The target was a thioredoxin-like fold domain-containing protein from Arcobacteraceae.

Target sequence: MNDIKSNNNLKALLTNEYQVKIIDTMQNDVPSFLPFEGTVPAIFITNNDRFIGDSLKGYIPSNELMRYLIDIKKYLNENDKRTYYVF

Starting binder sequence: SSLSAKEVLRLLYELAKDESNPGKPEVLVLVYPPTPEAIEYLLKMFDAVDKFKNGEMSKEEAKRIYSEYSSKLSEILKKKGLKLNVGEDELKN

Folding the sequences together gives this model.
Amino acid sequence: MNDIKSNNNLKALLTNEYQVKIIDTMQNDVPSFLPFEGTVPAIFITNNDRFIGDSLKGYIPSNELMRYLIDIKKYLNENDKRTYYVF
Amino acid sequence: SSLSAKEVLRLLYELAKDESNPGKPEVLVLVYPPTPEAIEYLLKMFDAVDKFKNGEMSKEEAKRIYSEYSSKLSEILKKKGLKLNVGEDELKN
């Protein structure tokens, strides 16, 4: 029950609030703004061609990923307000 | 107590097949190669680490499985100047 609920929460967050993309590190150049060190697999969160927060590398538990995704949404909501205010 | 690392990677791989949510932030999963075969090797290694950490597999058996699949990937990665990290340090404890 709890594992099913946790899976649904992470899947829902990814499906509704994010775009997930696979980057073939040799087929396309890794975007130059990413701090990629050549260790795979690696996960980066980006918005408007900007790297956000820390990279997640290697063995990544679902609760760590989910907490990170929630924190990034909070950060973006606050900073979108400030950016809009400048206009 | 939720998704294993294997299940997280599988979920990300499946979600990446669909275009959705234009304008939303991106979760970029950097891999090489992104072929189904290589992804299955990664999943086998994550599964071994998961099972060892959960007490479902001995350290020796987890290391054997990890070594088998990591040798298949590391040769390819090394030729491209890439390193593999799928939780090898988790097996040292």

All structures and binding outcomes described here were predicted by computer, and none was measured.

## Trial 1: Positions 8 and 83

The binder's Val8 was mutated to Phe and Lys83 to Leu. Val8, in the first helix, had rested against target Ser62. Lys83, in a loop, had touched target Thr39 and formed backbone hydrogen bonds with Gly38 and Val40.

The predicted effect was weaker binding, so the starting design remained the incumbent. Phe8 additionally reached target Leu10 and Leu65, while Leu83 kept the backbone bonds but lost Thr39. Either crowding by the ring or that lost contact could have been responsible.

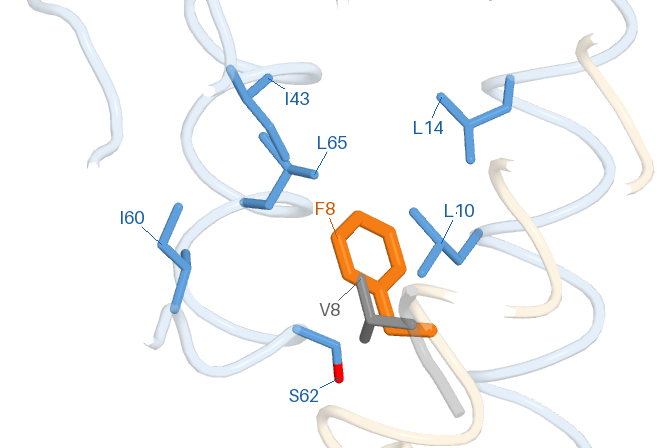
Val8 to Phe near target Leu10, Ser62 and Leu65, with the old side chain gray, the new one orange and target residues blue. Here and below, any dashes link polar atoms that lie close in one sampled model; some don't hold up in repeat predictions, and the text doesn't count them.

## Trial 2: Position 25

Binder Pro25 was mutated to Tyr. Just before the binder's strand, the proline had lain against target Tyr18, Asn47 and Leu76, pairing its backbone with Gln19.

If tested, the mutant was expected to come out level with the incumbent, which stayed. Tyr25 only grazed the target, but binder Glu26 took over the contacts with Tyr18 and Gln19, which probably compensated.

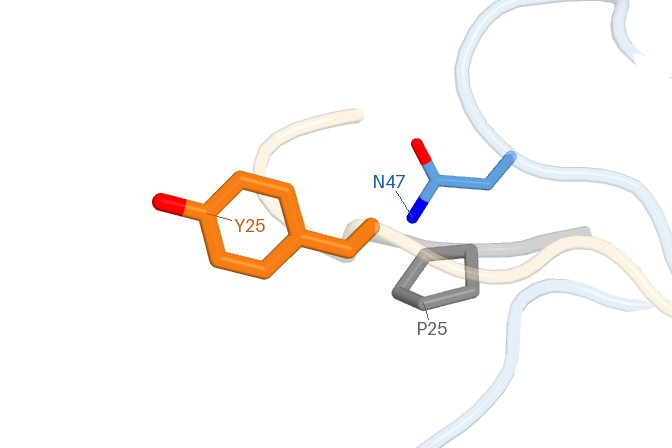
Pro25 to Tyr near target Asn47, with the old binder superposed on the new pose.

## Trial 3: Positions 30 and 53

The binder's Leu30 was mutated to Arg and Lys53 to Arg. Leu30, on the strand, had sat among target Ile23, Thr25, Val30, Phe36 and Phe44. Lys53, in the second helix, had leaned on target Tyr59.

With these mutations, the modelled binder appeared to bind about as tightly, and neither was kept. Arg30 lost target Val30 and Phe36 but touched Val40 and hydrogen-bonded to the Glu37 backbone; Arg53 added a hydrogen bond to Tyr59. Arginine's long hydrocarbon stem may have stood in for leucine while its charged tip found a polar partner.

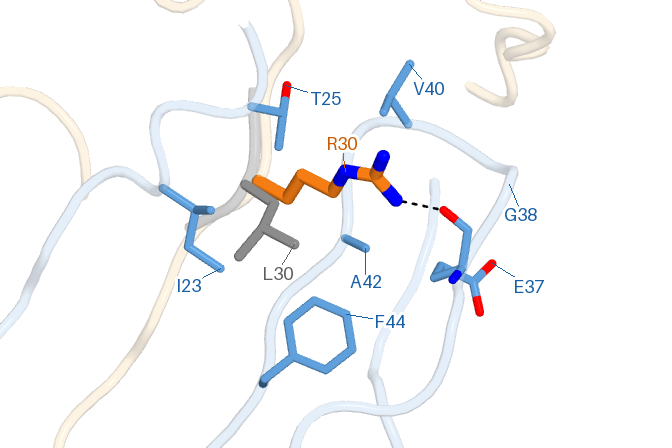
Leu30 to Arg among target Ile23, Thr25, Glu37, Val40 and Phe44.

## Trial 4: Position 84

Binder Leu84 was mutated to Phe. This loop residue had only brushed target Thr39 and Val40.

Following the mutation, binding was predicted to be less tight, and the incumbent stood. Phe84 settled against target Val40, but binder Leu77 lost its own contact there. The ring may have displaced a useful neighbor.

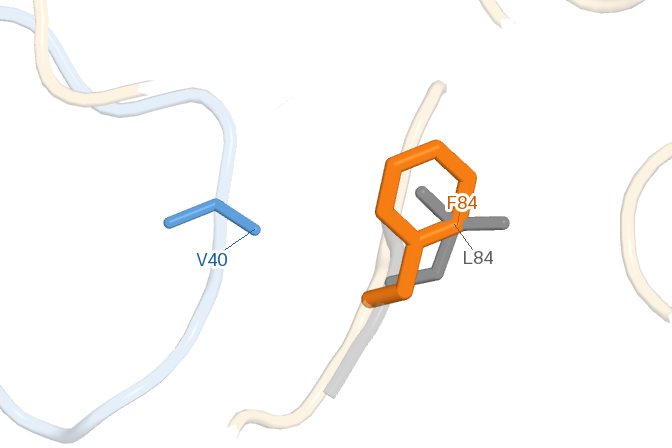
Leu84 to Phe beside target Val40.

## Trial 5: Position 32

Binder Tyr32 was mutated to Gly. Just past the strand, its ring had lain against target Met26.

After this mutation, the computed binder held the target more tightly, and it became the incumbent. Gly32 made little contact itself, but binder Pro33 now met target Met26, and binder Lys80 hydrogen-bonded to that residue's backbone. Removing the bulky ring probably let the surrounding residues fit more closely.

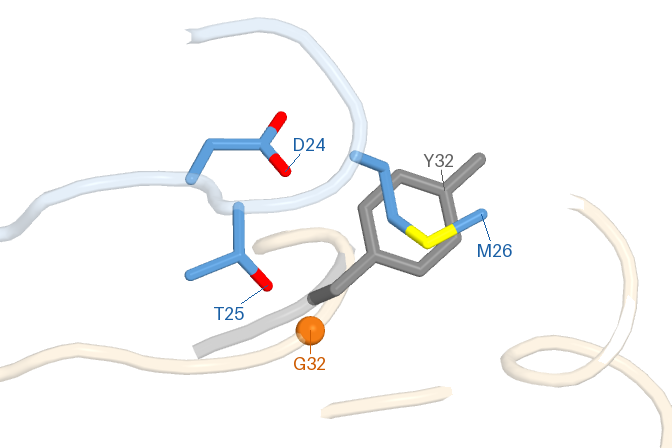
Tyr32 to Gly near target Asp24, Thr25 and Met26.

## Trial 6: Positions 50 and 53

The binder's Asp50 was mutated to Leu and Lys53 to Tyr. Both second-helix residues had touched target Tyr59, with Asp50 also hydrogen-bonding to it.

Predicted binding was greatly diminished in this mutant, which was discarded. Neither new residue kept a stable contact, and binder Val49 also lost Tyr59. Leucine cannot accept a hydrogen bond through its side chain, and tyrosine is less adaptable than lysine, so either could have disrupted this patch.

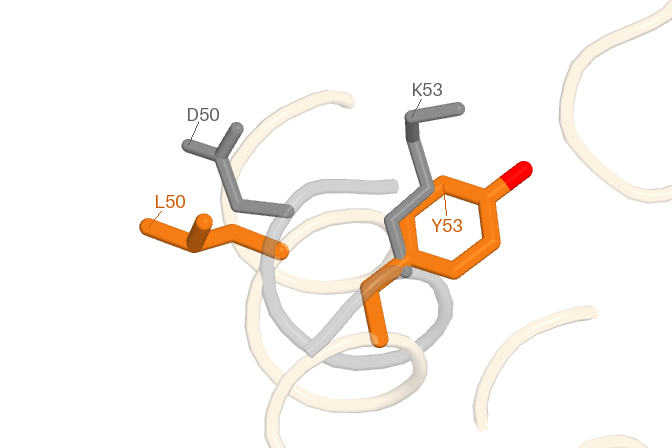
Asp50 to Leu and Lys53 to Tyr, with the old binder superposed on the new pose and no target residue close enough to draw.

## Trial 7: Positions 12 and 20

The binder's Leu12 was mutated to Lys and Ser20 to Val. Leu12, in the first helix, had nestled against target Leu14 and Val20. Binder Ser20, in a loop, had scarcely reached target Gln19.

The predicted effect was far weaker binding, and the incumbent stayed. The mutant could not be placed reliably on the target, so its contacts were unknown. Burying a charge in a hydrophobic patch was the likelier cause, although the mutations were not tried separately.

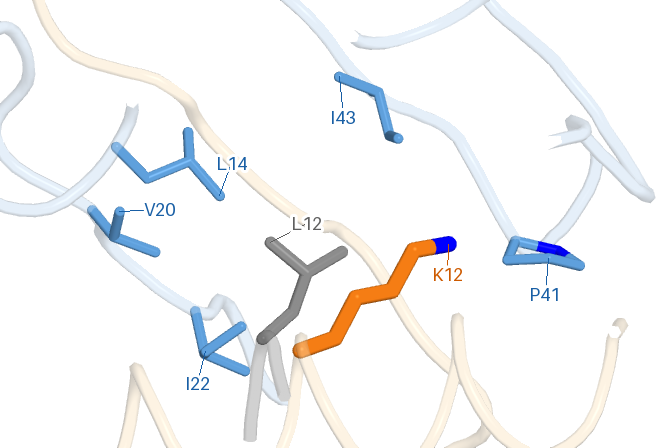
Leu12 to Lys near target Leu14, Val20, Ile22 and Ile43.

## Trial 8: Position 23

Binder Gly23 was mutated to Ser. It had sat in the loop before the strand, only skimming target Gln19 and Asn47.

If tested, this mutant was expected to roughly match the incumbent, and it was not kept. Ser23 found no lasting partner. Binder Asn21 lost hydrogen bonds to the target backbone, while binder Glu14 gained a salt bridge with target Lys11, perhaps an even trade.

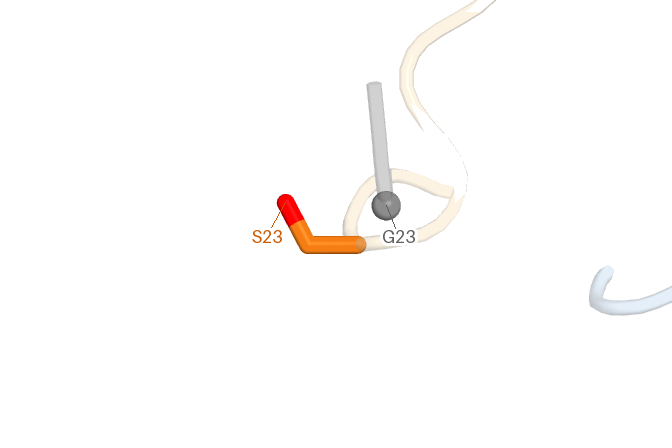
Gly23 to Ser, with no target residue close enough to draw.

## Trial 9: Positions 26 and 28

The binder's Glu26 was mutated to His and Leu28 to Met, both on the strand. Glu26 had formed a salt bridge with target Lys21 and hydrogen bonds with Thr46. Leu28 had touched target Lys21, Ile23 and Thr46.

With these mutations, the binder appeared to bind just as tightly in the prediction, so the incumbent remained. His26 lost the salt bridge, and Met28 lost Lys21 but kept Ile23 and Thr46. Both preserved their backbone pairing, with target Thr46 and Phe44 respectively, which probably mattered more than the charge pair.

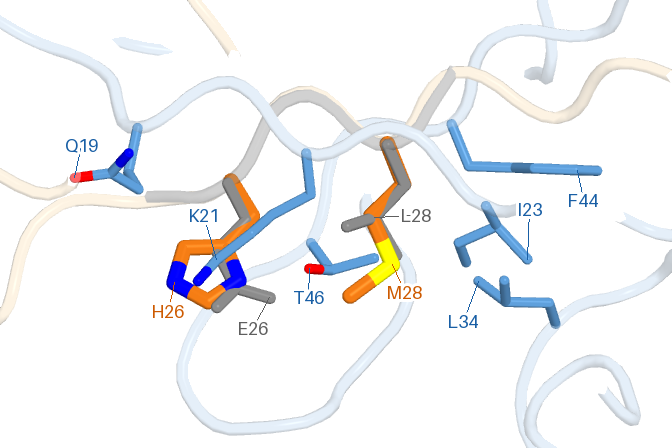
Glu26 to His and Leu28 to Met near target Lys21, Ile23, Phe44 and Thr46.

## Trial 10: Positions 2 and 21

The binder's Ser2 was mutated to Pro and Asn21 to Gln. Ser2 had lightly touched target Asn7 and Ser62. Asn21, in a loop, had hydrogen-bonded to the backbone of target Thr15 and Tyr18, and through its own backbone to Gln19.

Following these mutations, binding was predicted to be about the same, and neither was adopted. Pro2 stayed peripheral, and Gln21 kept only the Gln19 bond. New hydrogen bonds from binder Lys17 and Asp18 may have made up the difference.

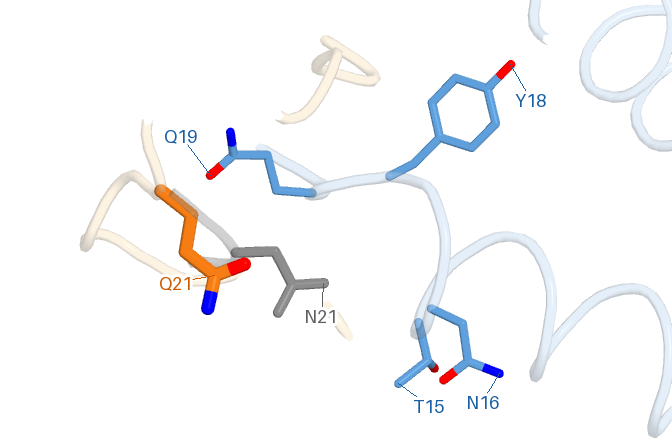
Asn21 to Gln near target Thr15, Tyr18 and Gln19.

## Trial 11: Positions 34 and 82

The binder's Pro34 was mutated to Leu and Leu82 to Val, both in loops. Pro34 had touched target Asp24, while Leu82 had lain against target Thr25, Phe36 and Gly38.

After these mutations, the modelled binder held on about as tightly as the incumbent, which stayed. Leu34 reached target Ile22 and gained a backbone hydrogen bond to Asp24. The shorter Val82 gave up its former partners for target Val40, so a gain at one site may have masked a loss at the other.

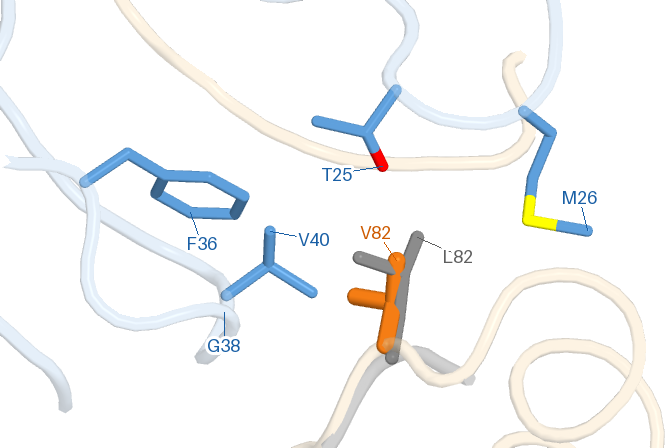
Leu82 to Val near target Thr25, Phe36, Gly38 and Val40.

## Trial 12: Positions 22 and 34

The binder's Pro22 was mutated to Lys and Pro34 to Ala. In the loops flanking the strand, Pro22 had grazed target Gln19 and Pro34 had rested on target Asp24.

Predicted binding was enhanced, and this mutant became the incumbent. Lys22 formed a backbone hydrogen bond to target Gln19, and Ala34 did likewise to Asp24. Proline has no backbone NH to donate, so replacing it plausibly helped. Neither mutation could be credited alone, especially since Leu34 had made the same bond without a net gain.

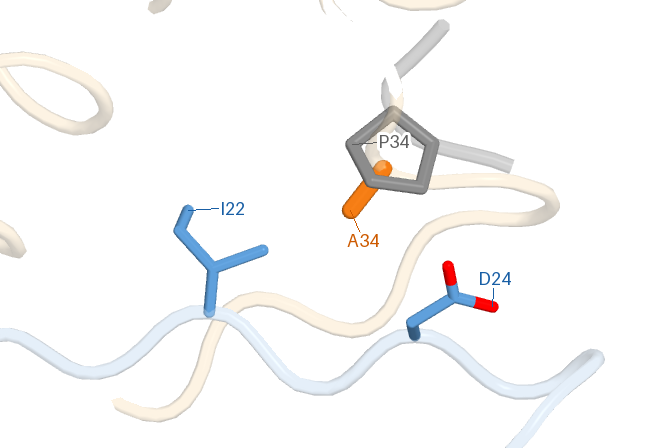
Pro34 to Ala near target Ile22 and Asp24.

## Trial 13: Positions 27 and 81

The binder's Val27 was mutated to Asp and Gly81 to His. Val27, on the strand, had touched target Tyr18 and Val20 and paired its backbone with Gln19 and Lys21. Gly81, in a loop, had hardly reached target Gly38.

The predicted effect was neither stronger nor weaker binding, leaving the incumbent in place. His81 made no stable contact. Asp27 formed a salt bridge with target Lys21 and paired with Thr46 instead, suggesting that the strand had shifted to avoid burying the charge.

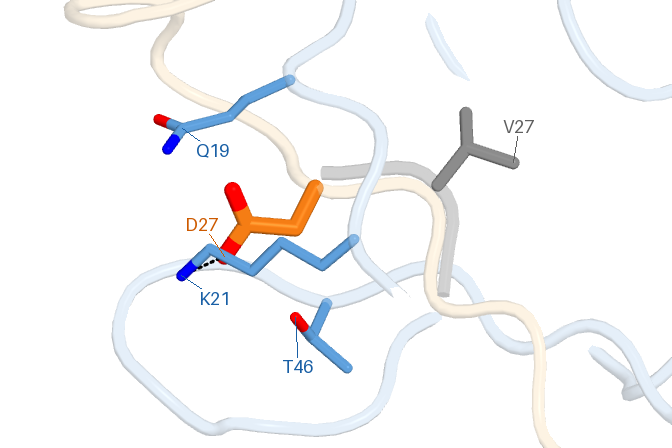
Val27 to Asp near target Gln19, Lys21 and Thr46, with the old binder superposed on the new pose.

## Trial 14: Positions 25 and 85

The binder's Pro25 was mutated to Leu and Asn85 to Asp. Pro25 had contacted target Tyr18, Gln19, Asn47 and Leu76, while Asn85, in a loop, had paired its backbone with target Val40.

If tested, the mutant was expected to come out level with the incumbent, so it was set aside. Both new residues reproduced the old contacts. Leucine presumably offered a similar nonpolar surface, and the bond at position 85 did not involve the side chain.

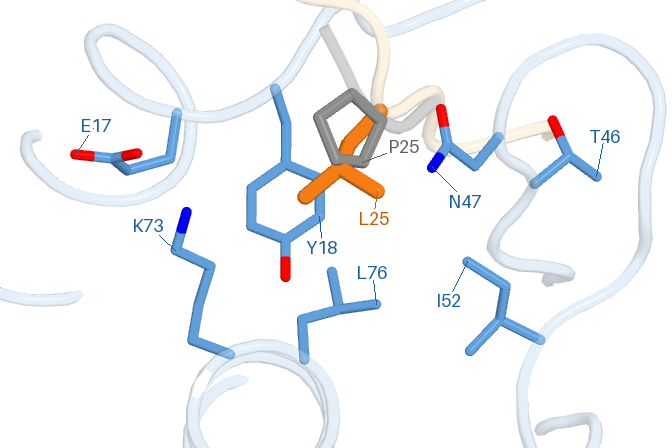
Pro25 to Leu near target Tyr18, Asn47 and Leu76.

## Trial 15: Position 31

Binder Val31 was mutated to Gln. At the end of the strand, it had hydrogen-bonded through its backbone to target Ile23 and Thr25.

With this mutation, the modelled binder appeared to bind less tightly, and it was dropped. Gln31 kept the backbone pairing but lost an additional bond to Thr25, and binder Val29 lost target Ile43. Valine's compact, branched side chain favors strands and may have supported this geometry better than a long polar one.

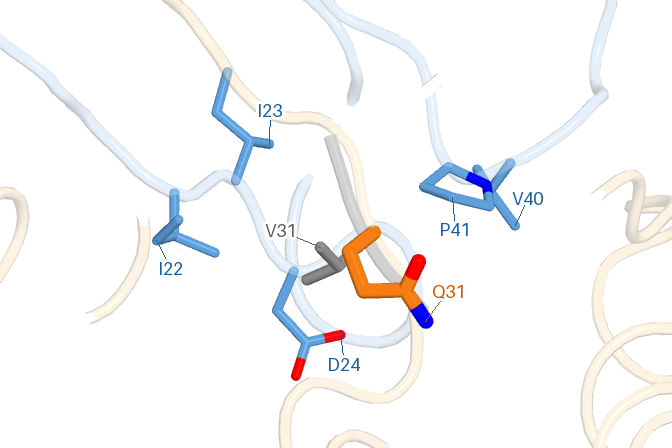
Val31 to Gln near target Ile22, Ile23, Asp24 and Pro41.

## Trial 16: Positions 28 and 31

The binder's Leu28 was mutated to Ile and Val31 to Lys. Leu28 had touched target Lys21, Ile23 and Thr46, and Val31 had paired with target Ile23 and Thr25.

Following these mutations, binding was predicted to be far less tight, and the incumbent stood. Ile28 exchanged target Lys21 for Leu34, while Lys31 touched target Ile22 and formed a salt bridge with Asp24. These contacts did not explain so large a drop. Another long polar residue at position 31 was the natural suspect, though Ile28 could have contributed.

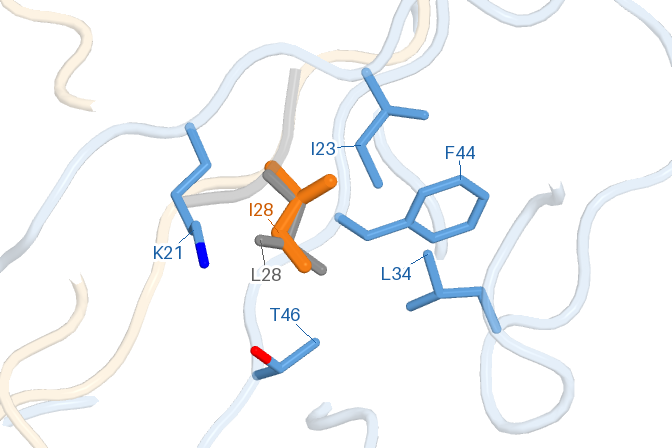
Leu28 to Ile near target Lys21, Ile23, Leu34 and Thr46.

## Trial 17: Positions 2 and 46

The binder's Ser2 was mutated to Pro and Phe46 to Tyr. Ser2 had brushed target Ser62 and Asn63. Phe46, in the second helix, had lain against target Pro41 and Tyr59.

After these mutations, the computed binder held on more tightly and became the incumbent. Tyr46 kept the ring's contacts and added a hydrogen bond to the backbone of target Gly58, while Pro2 remained marginal. The new hydroxyl was the likelier cause, although it was never tried alone.

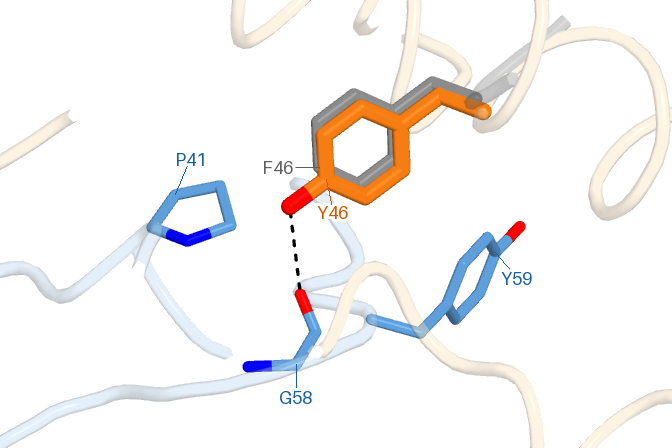
Phe46 to Tyr beside target Pro41, Gly58 and Tyr59.

## Trial 18: Positions 32 and 83

The binder's Gly32 was mutated to Ser and Lys83 to Gln. Both had bonded through their backbones, Gly32 with target Thr25 and Lys83 with target Gly38 and Val40.

Predicted binding was preserved, and the incumbent remained. Ser32 hydrogen-bonded to target Thr25 and the Met26 backbone and touched Val40, though binder Val31 lost a bond to Thr25. Gln83 kept its backbone bonds. Serine was apparently small enough to fit here.

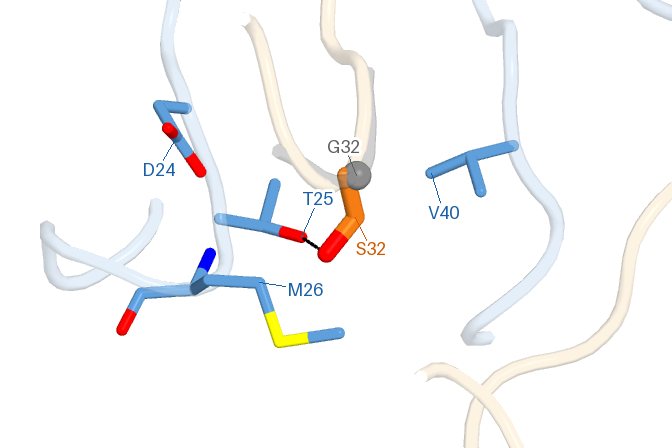
Gly32 to Ser near target Thr25, Met26 and Val40.

## The resulting design

The best design was the incumbent from trial 17, predicted to bind far better than the start, with a confidently modelled interface. It carried Ser2 to Pro, Pro22 to Lys, Tyr32 to Gly, Pro34 to Ala and Phe46 to Tyr.

Final binder sequence: SPLSAKEVLRLLYELAKDESNKGKPEVLVLVGPATPEAIEYLLKMYDAVDKFKNGEMSKEEAKRIYSEYSSKLSEILKKKGLKLNVGEDELKN

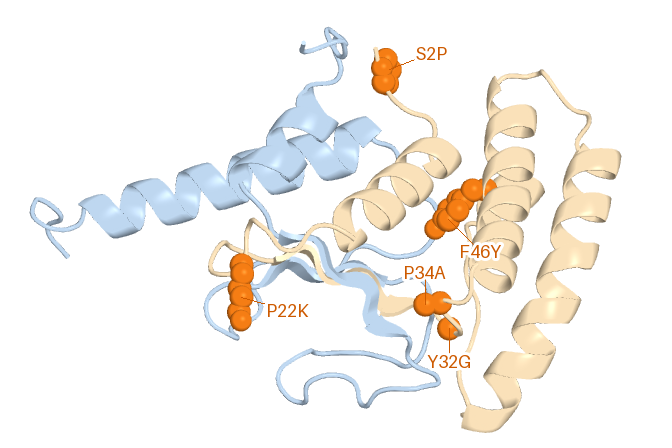
The final complex, with the target pale blue, the binder pale orange and the side chains that differ from the start as orange spheres.

## What the predictions favored

The predictions favored a binder strand, residues 26 to 31, paired with target Gln19 to Thr25 on one side and Ala42 to Thr46 on the other. Mostly hydrophobic side chains suited it, with valine preferred at position 31. Around it, the best design had a small residue at 32 and free backbone NH groups at 22 and 34. The binder's backbone at 83 and 85 held target Gly38 and Val40.

The helices supplied the other anchors. Binder Leu11, Leu12 and Leu15 covered the hydrophobic patch around target Leu14 and Val20. Near target Tyr59, the favored arrangement was tyrosine at 46, a hydrogen-bond acceptor at 50 and a long basic side chain at 53.

The predictions argued against long polar residues at 31 and large rings at 32 and 84. With less certainty, because the mutations came in pairs, they also disfavored a charge at 12, leucine and tyrosine at 50 and 53, and phenylalanine at 8 with leucine at 83. Extra contacts or a new salt bridge did not reliably improve predicted binding.